The surface of the target that this binder covered was mostly helical, with a stretch of loop at one edge, and it mixed hydrophobic side chains with charges of both signs. The target was a LemA family protein from Thermodesulfobacteriota, possibly just one domain of it, and the binder was a nanobody of 120 residues. Every structure and outcome described here was computed, and none was checked by experiment.

Target sequence: MTKRWLWVPVWLCLVPALTGCGYNAMQQQEEAVFKAWADVEATLQRRSDLIANLVETVKAYAAHEQQTLQQVVEARAGAGAVKLSPEELAKPGAMERLRHAQGELSSALSRLMVVVENYPDLKANQNFLDLQNQLEGTENRINVARRRYNQAVETFNGSIRRFPNSLTNSFMLHLERKEYFKAEEGAKSAPKVKF

Starting nanobody: QVQLQESGGGLVQPGGSLRLSCAASGSISSINLMGWYRQTPGNQRELVATITTDGTTNYADSLKGRFTISRENAENTVYLQMNSLKPEDTAIYYCKYRPFGEYAILPDYWGQGTQVTVSS

In silico complex, binder last:
């Protein structure tokens, strides 16, 4: 008769304790990291698509620049090959591989833009100008997505270290810290007085 | 924000040499293109030379061999060595800086220009 009543107080204490220990919250925060990362990947894919269109536009005006164009095509393929699984977001070197591959693409683009300077008709082409403007816009969109990802990572990483969540994580969930998607270390500015 | 400081212009006799410099300060991207353009009155700016952070150079065909561009990445400074100067090289020389963001091409920045005059 009274056995079901004795378990009701236990269940009432257990549910608040689990929510107070952060069991569900840490998992929700991890999912927020994964969602924010998917947004980062979508913005990087958009950049990759714009670069493919840029290459085709430049090829129409500067067919002789095959080596430079091929370098961009290869760097784009290399950047696209670096896809981070949810598990890889916790791995120390994986984010640096992504940043390196994207940096190689940026370098190849800069070399292509050197070549473009020799083609005034291309520089005046409306399709080229539209693609350049859209590429300029992707920096802001990627940076917004990156900041949202890093905010989610900060919340998650901080959450799994704080008492009592840290005990729950150590004994039950075993969640790992996620790597930040860091911006390029601050702009390298020349000291103004070094001229 | 990026500020460009040009120097090295002036008056020189035909056959002489000048060395232009341009120092970029402020928020400088790790990957960028710097270079020189020139403009005479009533004409559009024309390419002289550009150089990327990794050292890739580009020159206007008519100036190849007489002008040499170089850069000092640690100081974000680009140099244009102009040799065998001719009266037709007289122009205002502008420094250009094009940053590349981590993921995008960003707008150009231009210096105020430095006058180069080649006259007998």
């Amino acid at each position: 008769m009274t056995k079901r009543w004795l378990w009701v107080p236990v269940w009432l204490c257990l549910v608040p304790a689990l929510t107070g220990c952060g069991y569900n919250a840490m998992q929700q925060q991890e999912e927020a990291v994964f969602k924010a990362w998917a947004d980062v990947e979508a913005t990087l894919q958009r950049r990759s698509d714009l670069i493919a269109n840029l290459v085709e536009t430049v090829k129409a005006y500067a067919a002789h620049e095959q080596q430079t164009l091929q370098q961009v095509v290869e760097a784009r393929a290399g950047a696209g090959a670096v896809k981070l699984s949810p598990e890889e977001l916790a791995k120390p070197g994986a984010m640096e591989r992504l940043r390196h591959a994207q940096g190689e693409l940026s370098s190849a683009l800069s070399r292509l833009m050197v070549v473009v300077e020799n083609y005034p008709d291309l520089k005046a082409n409306q399709n080229f100008l539209d693609l350049q403007n859209q590429l300029e816009g992707t920096e802001n969109r990627i940076n917004v997505a990156r900041r949202r990802y890093n905010q989610a990572v900060e919340t998650f990483n901080g959450s799994i270290r704080r008492f009592p969540n840290s005990l729950t994580n150590s004994f039950m969930l075993h969640l790992e810290r996620k790597e930040y998607f860091k911006a390029e270390e601050g702009a390298k500015s020349a000291p103004k007085v070094k001229f | 924000q990026v500020q460009l400081q040009e120097s090295g212009g002036g008056l020189v006799q035909p056959g002489g040499s000048l060395r232009l410099s341009c120092a970029a300060s402020g928020s400088i991207s790790s990957i960028n293109l710097m270079g020189w353009y020139r403009q005479t009155p009533g004409n559009q700016r024309e390419l002289v030379a550009t150089i990327t952070t990794d050292g890739t150079t580009n020159y206007a065909d008519s100036l190849k061999g007489r002008f040499t561009i170089s850069r000092e990445n640690a100081e974000n400074t680009v140099y244009l060595q102009m040799n065998s100067l001719k009266p037709e090289d007289t122009a205002i020389y502008y420094c250009k800086y094009r940053p590349f963001g981590e993921y995008a091409i960003l707008p150009d920045y231009w210096g105020q220009g430095t006058q180069v005059t080649v006259s007998s």

Residues are numbered sequentially along each chain, with no antibody numbering scheme. Each variant was made from, and compared with, the best design so far, called the parent.

The first variant made the change R98->D in the nanobody's CDR3, where the arginine formed a salt bridge with target E117. Here the change lowered predicted binding sharply. The variant could not be placed on the target with confidence, so its contacts were unknown. Reversing the charge probably set an acid close to E117, turning attraction into repulsion.

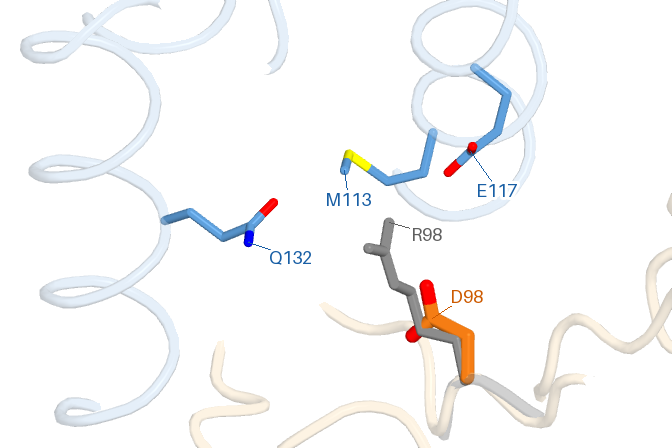
R98->D laid onto the parent's pose near target M113, E117 and Q132, with the old side chain gray, the new one orange and target residues blue, as in all the close-ups. The close-ups each come from a single predicted structure, whose polar contacts are dashed; the text goes by what most predictions agree on, which may be fewer bonds.

Y103->H altered a CDR3 tyrosine that lay against target L44, R47, Q102, I142 and F181, while its backbone hydrogen-bonded to R47 and E139. This change in the binder was expected to lower affinity for the target. No reliable pose emerged. Histidine is aromatic too, but it is smaller and more polar, and it may have filled this partly hydrophobic pocket less well.

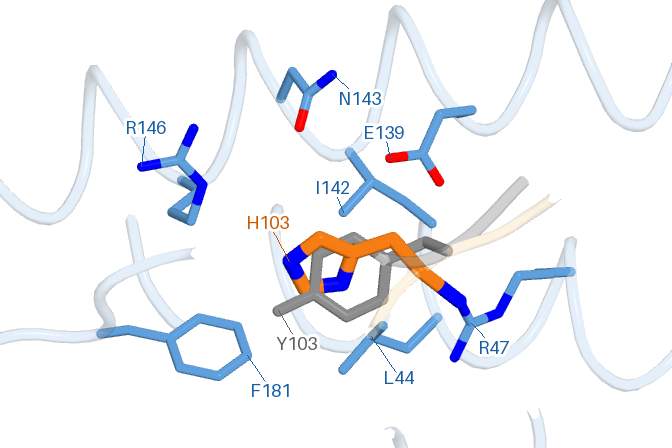
Y103->H with target L44, R47, E139, I142, N143, R146 and F181.

D54->L and N58->I were made together in CDR2. Binder D54 had a salt bridge with target R111, while N58 touched target V114 and hydrogen-bonded to its backbone and to N118. In this binder, the pair greatly reduced modelled binding. The position of the nanobody became uncertain. Losing the charge at 54 was a plausible cause, as was fitting a branched side chain at 58, but the two could not be separated.

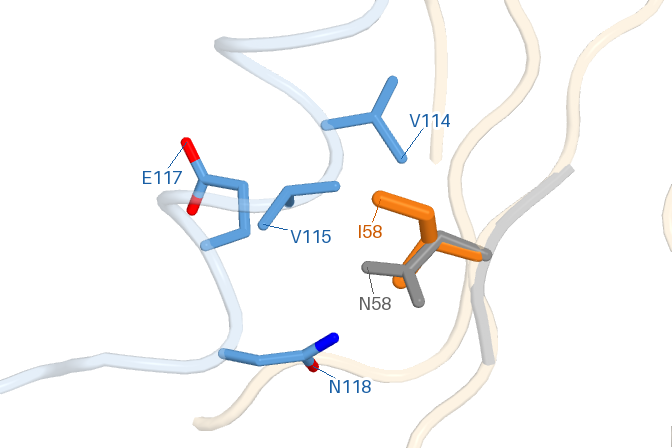
N58->I, one change of the pair, laid onto the parent's pose beside target V114, V115, E117 and N118.

The change D54->Q then replaced the partner of target R111 on its own. The binder's predicted hold on the target was looser, and the pose was again unreliable. Glutamine can form hydrogen bonds but is neutral and longer than aspartate, which suggested that polarity alone could not stand in for the salt bridge.

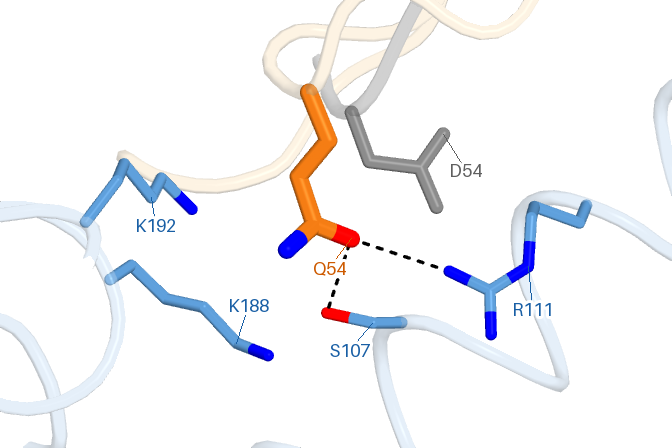
D54->Q with target S107, R111, K188 and K192.

Another CDR2 variant combined T52->N with T56->I. Binder T52 only grazed target S110 and V114, and T56 rested against R111. With both changes, binding was expected to increase relative to the parent, and this variant became the new parent.

N52 now sat against V114, and I56 kept the contact with R111. Elsewhere, binder T50 reached target E117, binder E102 gained a salt bridge with R146, and binder R98 exchanged its bridge to E117 for a hydrogen bond to Q132. That bridge was therefore apparently dispensable, and R98->D may have suffered more from the acid it introduced. Isoleucine plausibly suited the hydrocarbon stem of R111, although neither change could be credited alone.

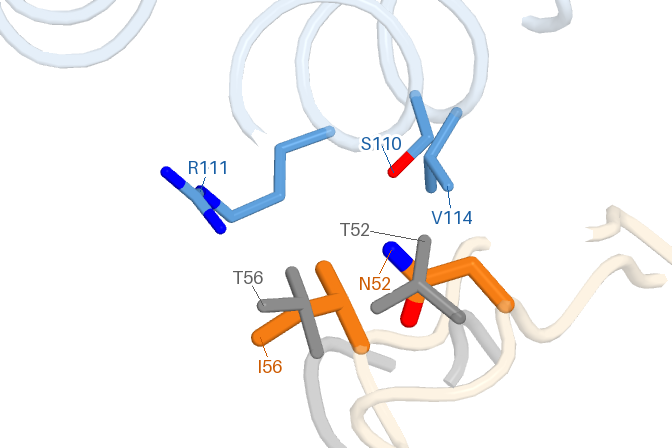
T52->N and T56->I with target S110, R111 and V114.

Y103->M and A104->L changed neighbours in CDR3. In the new parent, Y103 nestled among target L44, R47, Q102, E139 and I142, kept its backbone bonds, and also hydrogen-bonded to R146. Binder A104 touched target E139 and bonded to it through the backbone. Here the two changes lowered predicted binding by a wide margin, leaving no trustworthy pose. Methionine lacks the ring and hydroxyl of tyrosine, and leucine may have crowded the close approach to E139. Either could have been responsible.

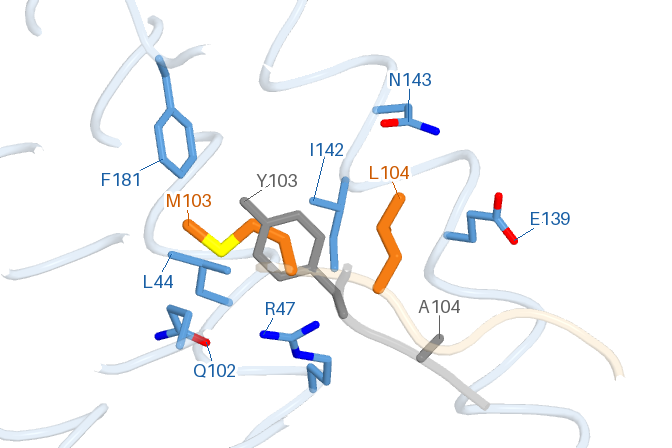
Y103->M and A104->L with target L44, R47, Q102, E139, I142, N143 and F181.

I28->V shortened a CDR1 residue that had no consistent contact with the target. This change was expected to leave affinity about where it was. Valine made no lasting contact either, and although binder T50 lost touch with target E117, trimming a side chain outside the interface seemed to matter little. The parent was retained.

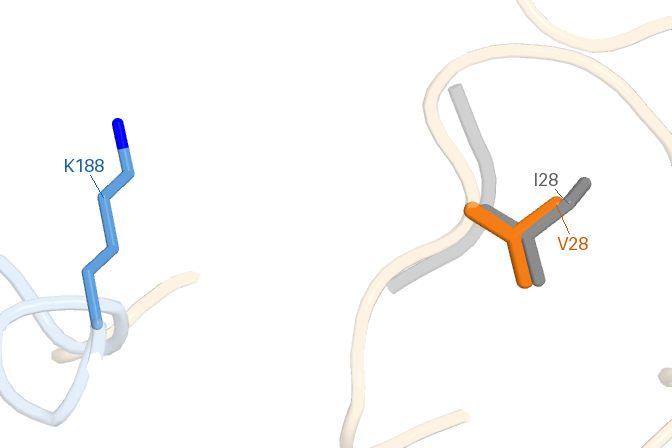
I28->V with target K188.

The next variant paired I56->D in CDR2 with Y103->I in CDR3. Binder I56 leaned on target R111, and Y103 occupied its pocket beside R47, E139 and I142. In this binder, the combination strongly reduced computed binding, and no dependable pose was found. An aspartate near R111 might look attractive, but it gave up hydrophobic contact and added a charge close to binder D54. Isoleucine, meanwhile, could not reproduce the flat ring of tyrosine. How the loss divided between them was unclear.

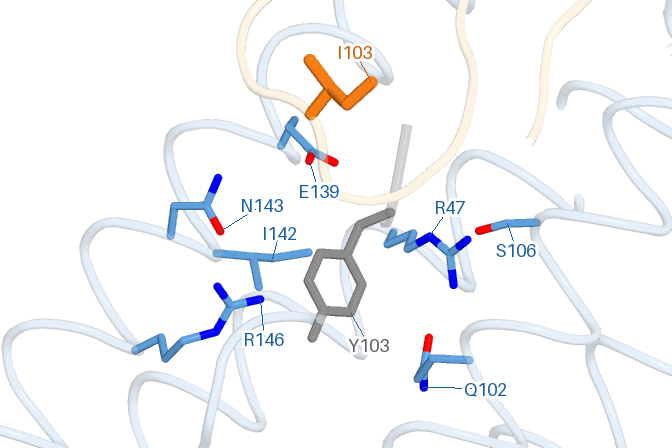
Y103->I, one change of the pair, laid onto the parent's pose among target R47, Q102, S106, E139, I142, N143 and R146.

N58->A removed the CDR2 amide that had hydrogen-bonded to target N118 and to the backbone of V114. The modelled hold on the target was tighter, and the change was carried forward.

Alanine still touched V114. Binder L33 gained contact with target S110, T50 with V114, and the backbone of Y59 formed a hydrogen bond to N118. A smaller side chain probably let this face of the nanobody settle more snugly against the helix. Hydrogen bonds at an interface replace bonds to water, so their net value can be small.

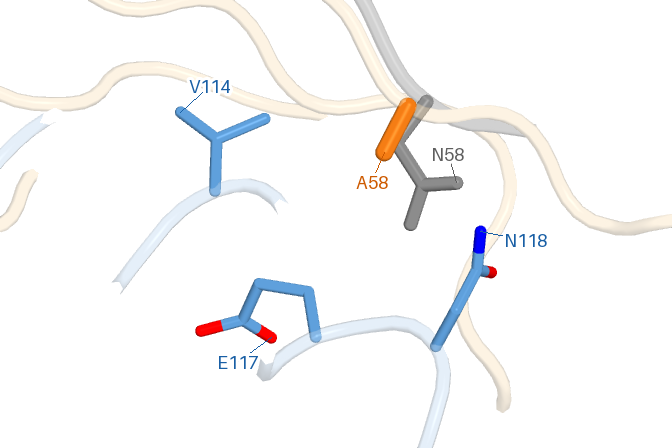
N58->A with target V114, E117 and N118.

Y59->E changed the adjacent CDR2 residue, whose link to the target was that backbone bond to N118. Binding was expected to stay roughly level with the parent, which remained in place. Glutamate only brushed N118, and binder K96 no longer lay near the like charge of target K123. These shifts may have offset one another, or both may have been minor.

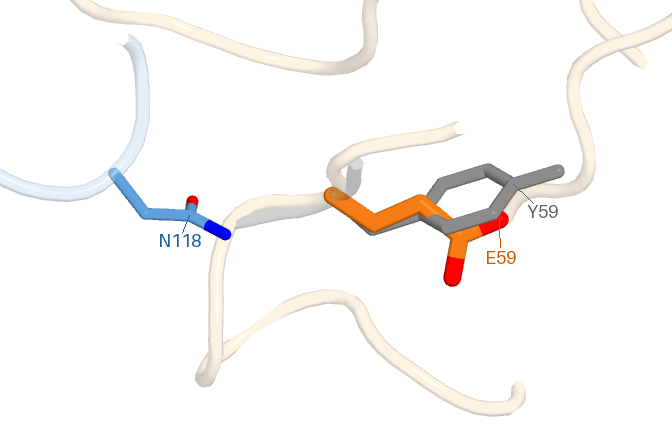
Y59->E with target N118.

P107->G replaced a CDR3 proline that rested on target E136. Here the change lowered predicted binding. Glycine scarcely reached E136, binder E102 lost its backbone bond to target E139, and framework L47 lost contact with N118. The K96 and K123 charges separated too, evidently without making up the loss. Proline restricts a backbone and glycine frees it, so the loop had probably lost support as well as contact area.

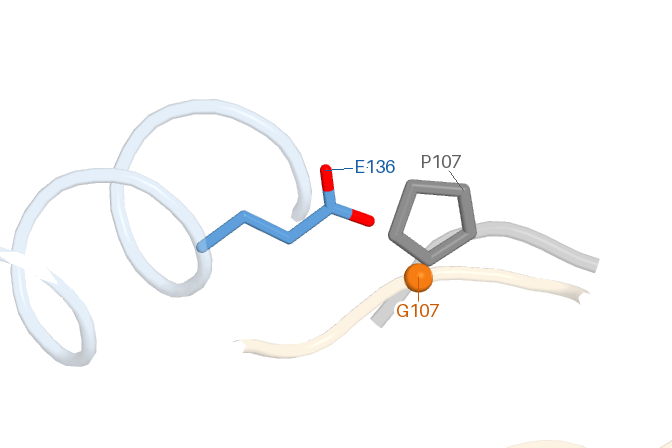
P107->G with target E136.

I105->P changed a CDR3 isoleucine that contacted the hydrophobic target residues L109, M113 and L135. This change in the binder was expected to raise affinity, and the variant took over as parent.

Of those partners proline kept only L135, and binder A104 lost its packing against target E136 and E139. The contacts thus did not explain the gain. One possibility was that proline stiffened CDR3 in a shape suited to the site, reducing the cost of ordering the loop on binding.

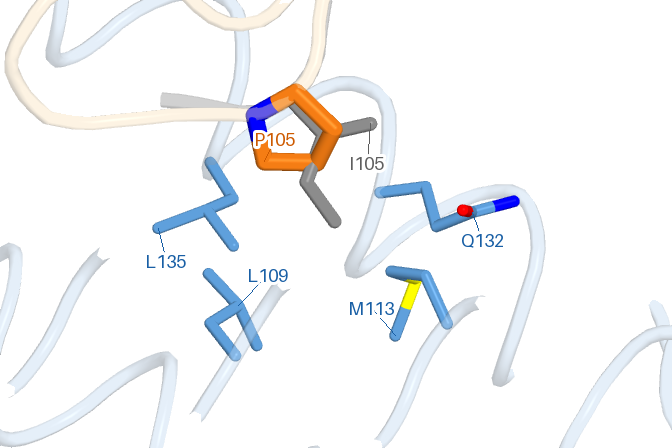
I105->P with target L109, M113, Q132 and L135.

Y103->T was a single change to the tyrosine that still lay among target L44, R47, Q102, E139 and I142 and hydrogen-bonded to R146. In this binder, it reduced modelled binding drastically, and the complex could not be positioned reliably. Threonine has a hydroxyl, but on a far shorter side chain. Together with the histidine, methionine and isoleucine variants, this suggested that the pocket favored the size and reach of the whole tyrosine.

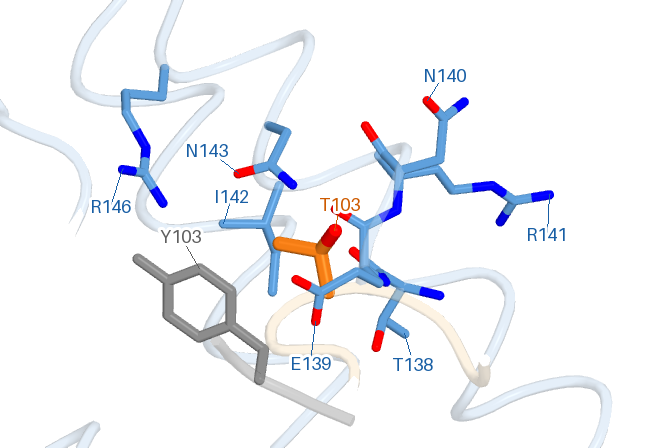
Y103->T laid onto the parent's pose near target T138, E139, N140, R141, I142, N143 and R146.

D54->W put a large aromatic residue in place of the CDR2 aspartate paired with target R111. The predicted hold on the target was looser. Tryptophan only skimmed target S107 and S110, and the interface shifted around it. Binder I31 lost target S106 and L33 lost S110 and M113, while L33 picked up E117, Y37 bonded to K123 and P105 reached L109. As with leucine and glutamine, the simplest inference was that a neutral residue could not replace the charge facing R111.

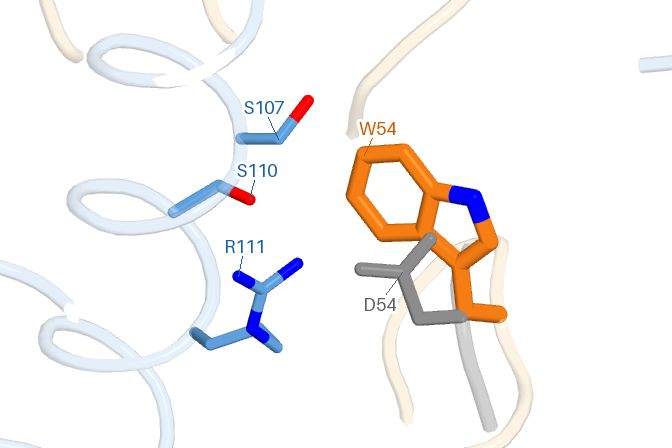
D54->W with target S107, S110 and R111.

I56->V took one carbon from the CDR2 side chain lying along target R111. Binding was expected to remain about level with the parent, and the change was not kept. Valine still met R111 and also touched V114, so either branched hydrophobic residue appeared to serve.

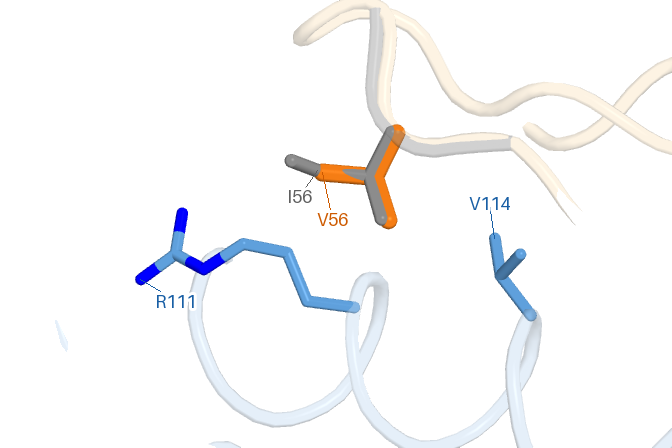
I56->V with target R111 and V114.

The best design overall was the variant that had introduced I105->P, which also carried T52->N, T56->I and N58->A. Its predicted binding was far better than that of the starting nanobody, and its interface was modelled with confidence.

Final nanobody: QVQLQESGGGLVQPGGSLRLSCAASGSISSINLMGWYRQTPGNQRELVATINTDGITAYADSLKGRFTISRENAENTVYLQMNSLKPEDTAIYYCKYRPFGEYAPLPDYWGQGTQVTVSS

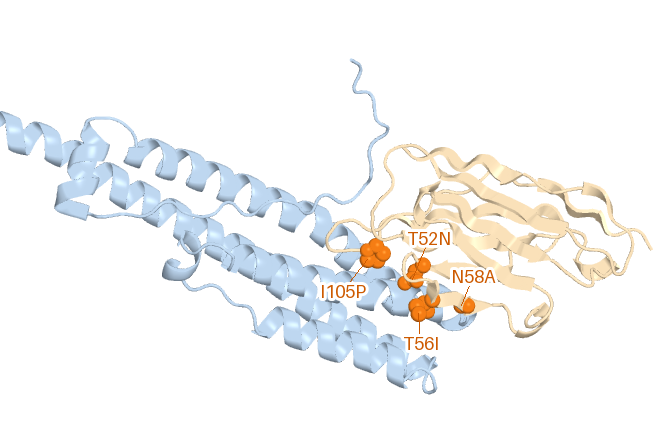
The whole final complex, with the target pale blue, the binder pale orange and the side chains that differ from the start as orange spheres.

For this target, the predictions favored a CDR3 anchored by tyrosine at binder position 103, in the pocket formed by target L44, R47, Q102 and I142, with the backbone at 102 to 104 bonded to E139. They favored proline at binder 105 and 107, against target L135 and E136. In CDR2 they favored aspartate at 54 facing target R111, isoleucine or valine at 56 along the same arginine, and a small alanine at 58 against V114. Asparagine at 52 fitted too, though it was never assessed alone.

The final model also placed binder L33 and F100 over the target patch around S110 and M113, and paired binder K96 with target E117 and binder E102 with R146, but these positions were not varied. Binder positions 28 and 59 tolerated the changes tried. The predictions argued against an acid at 98, a neutral residue at 54, glycine at 107 and any smaller side chain in place of Y103.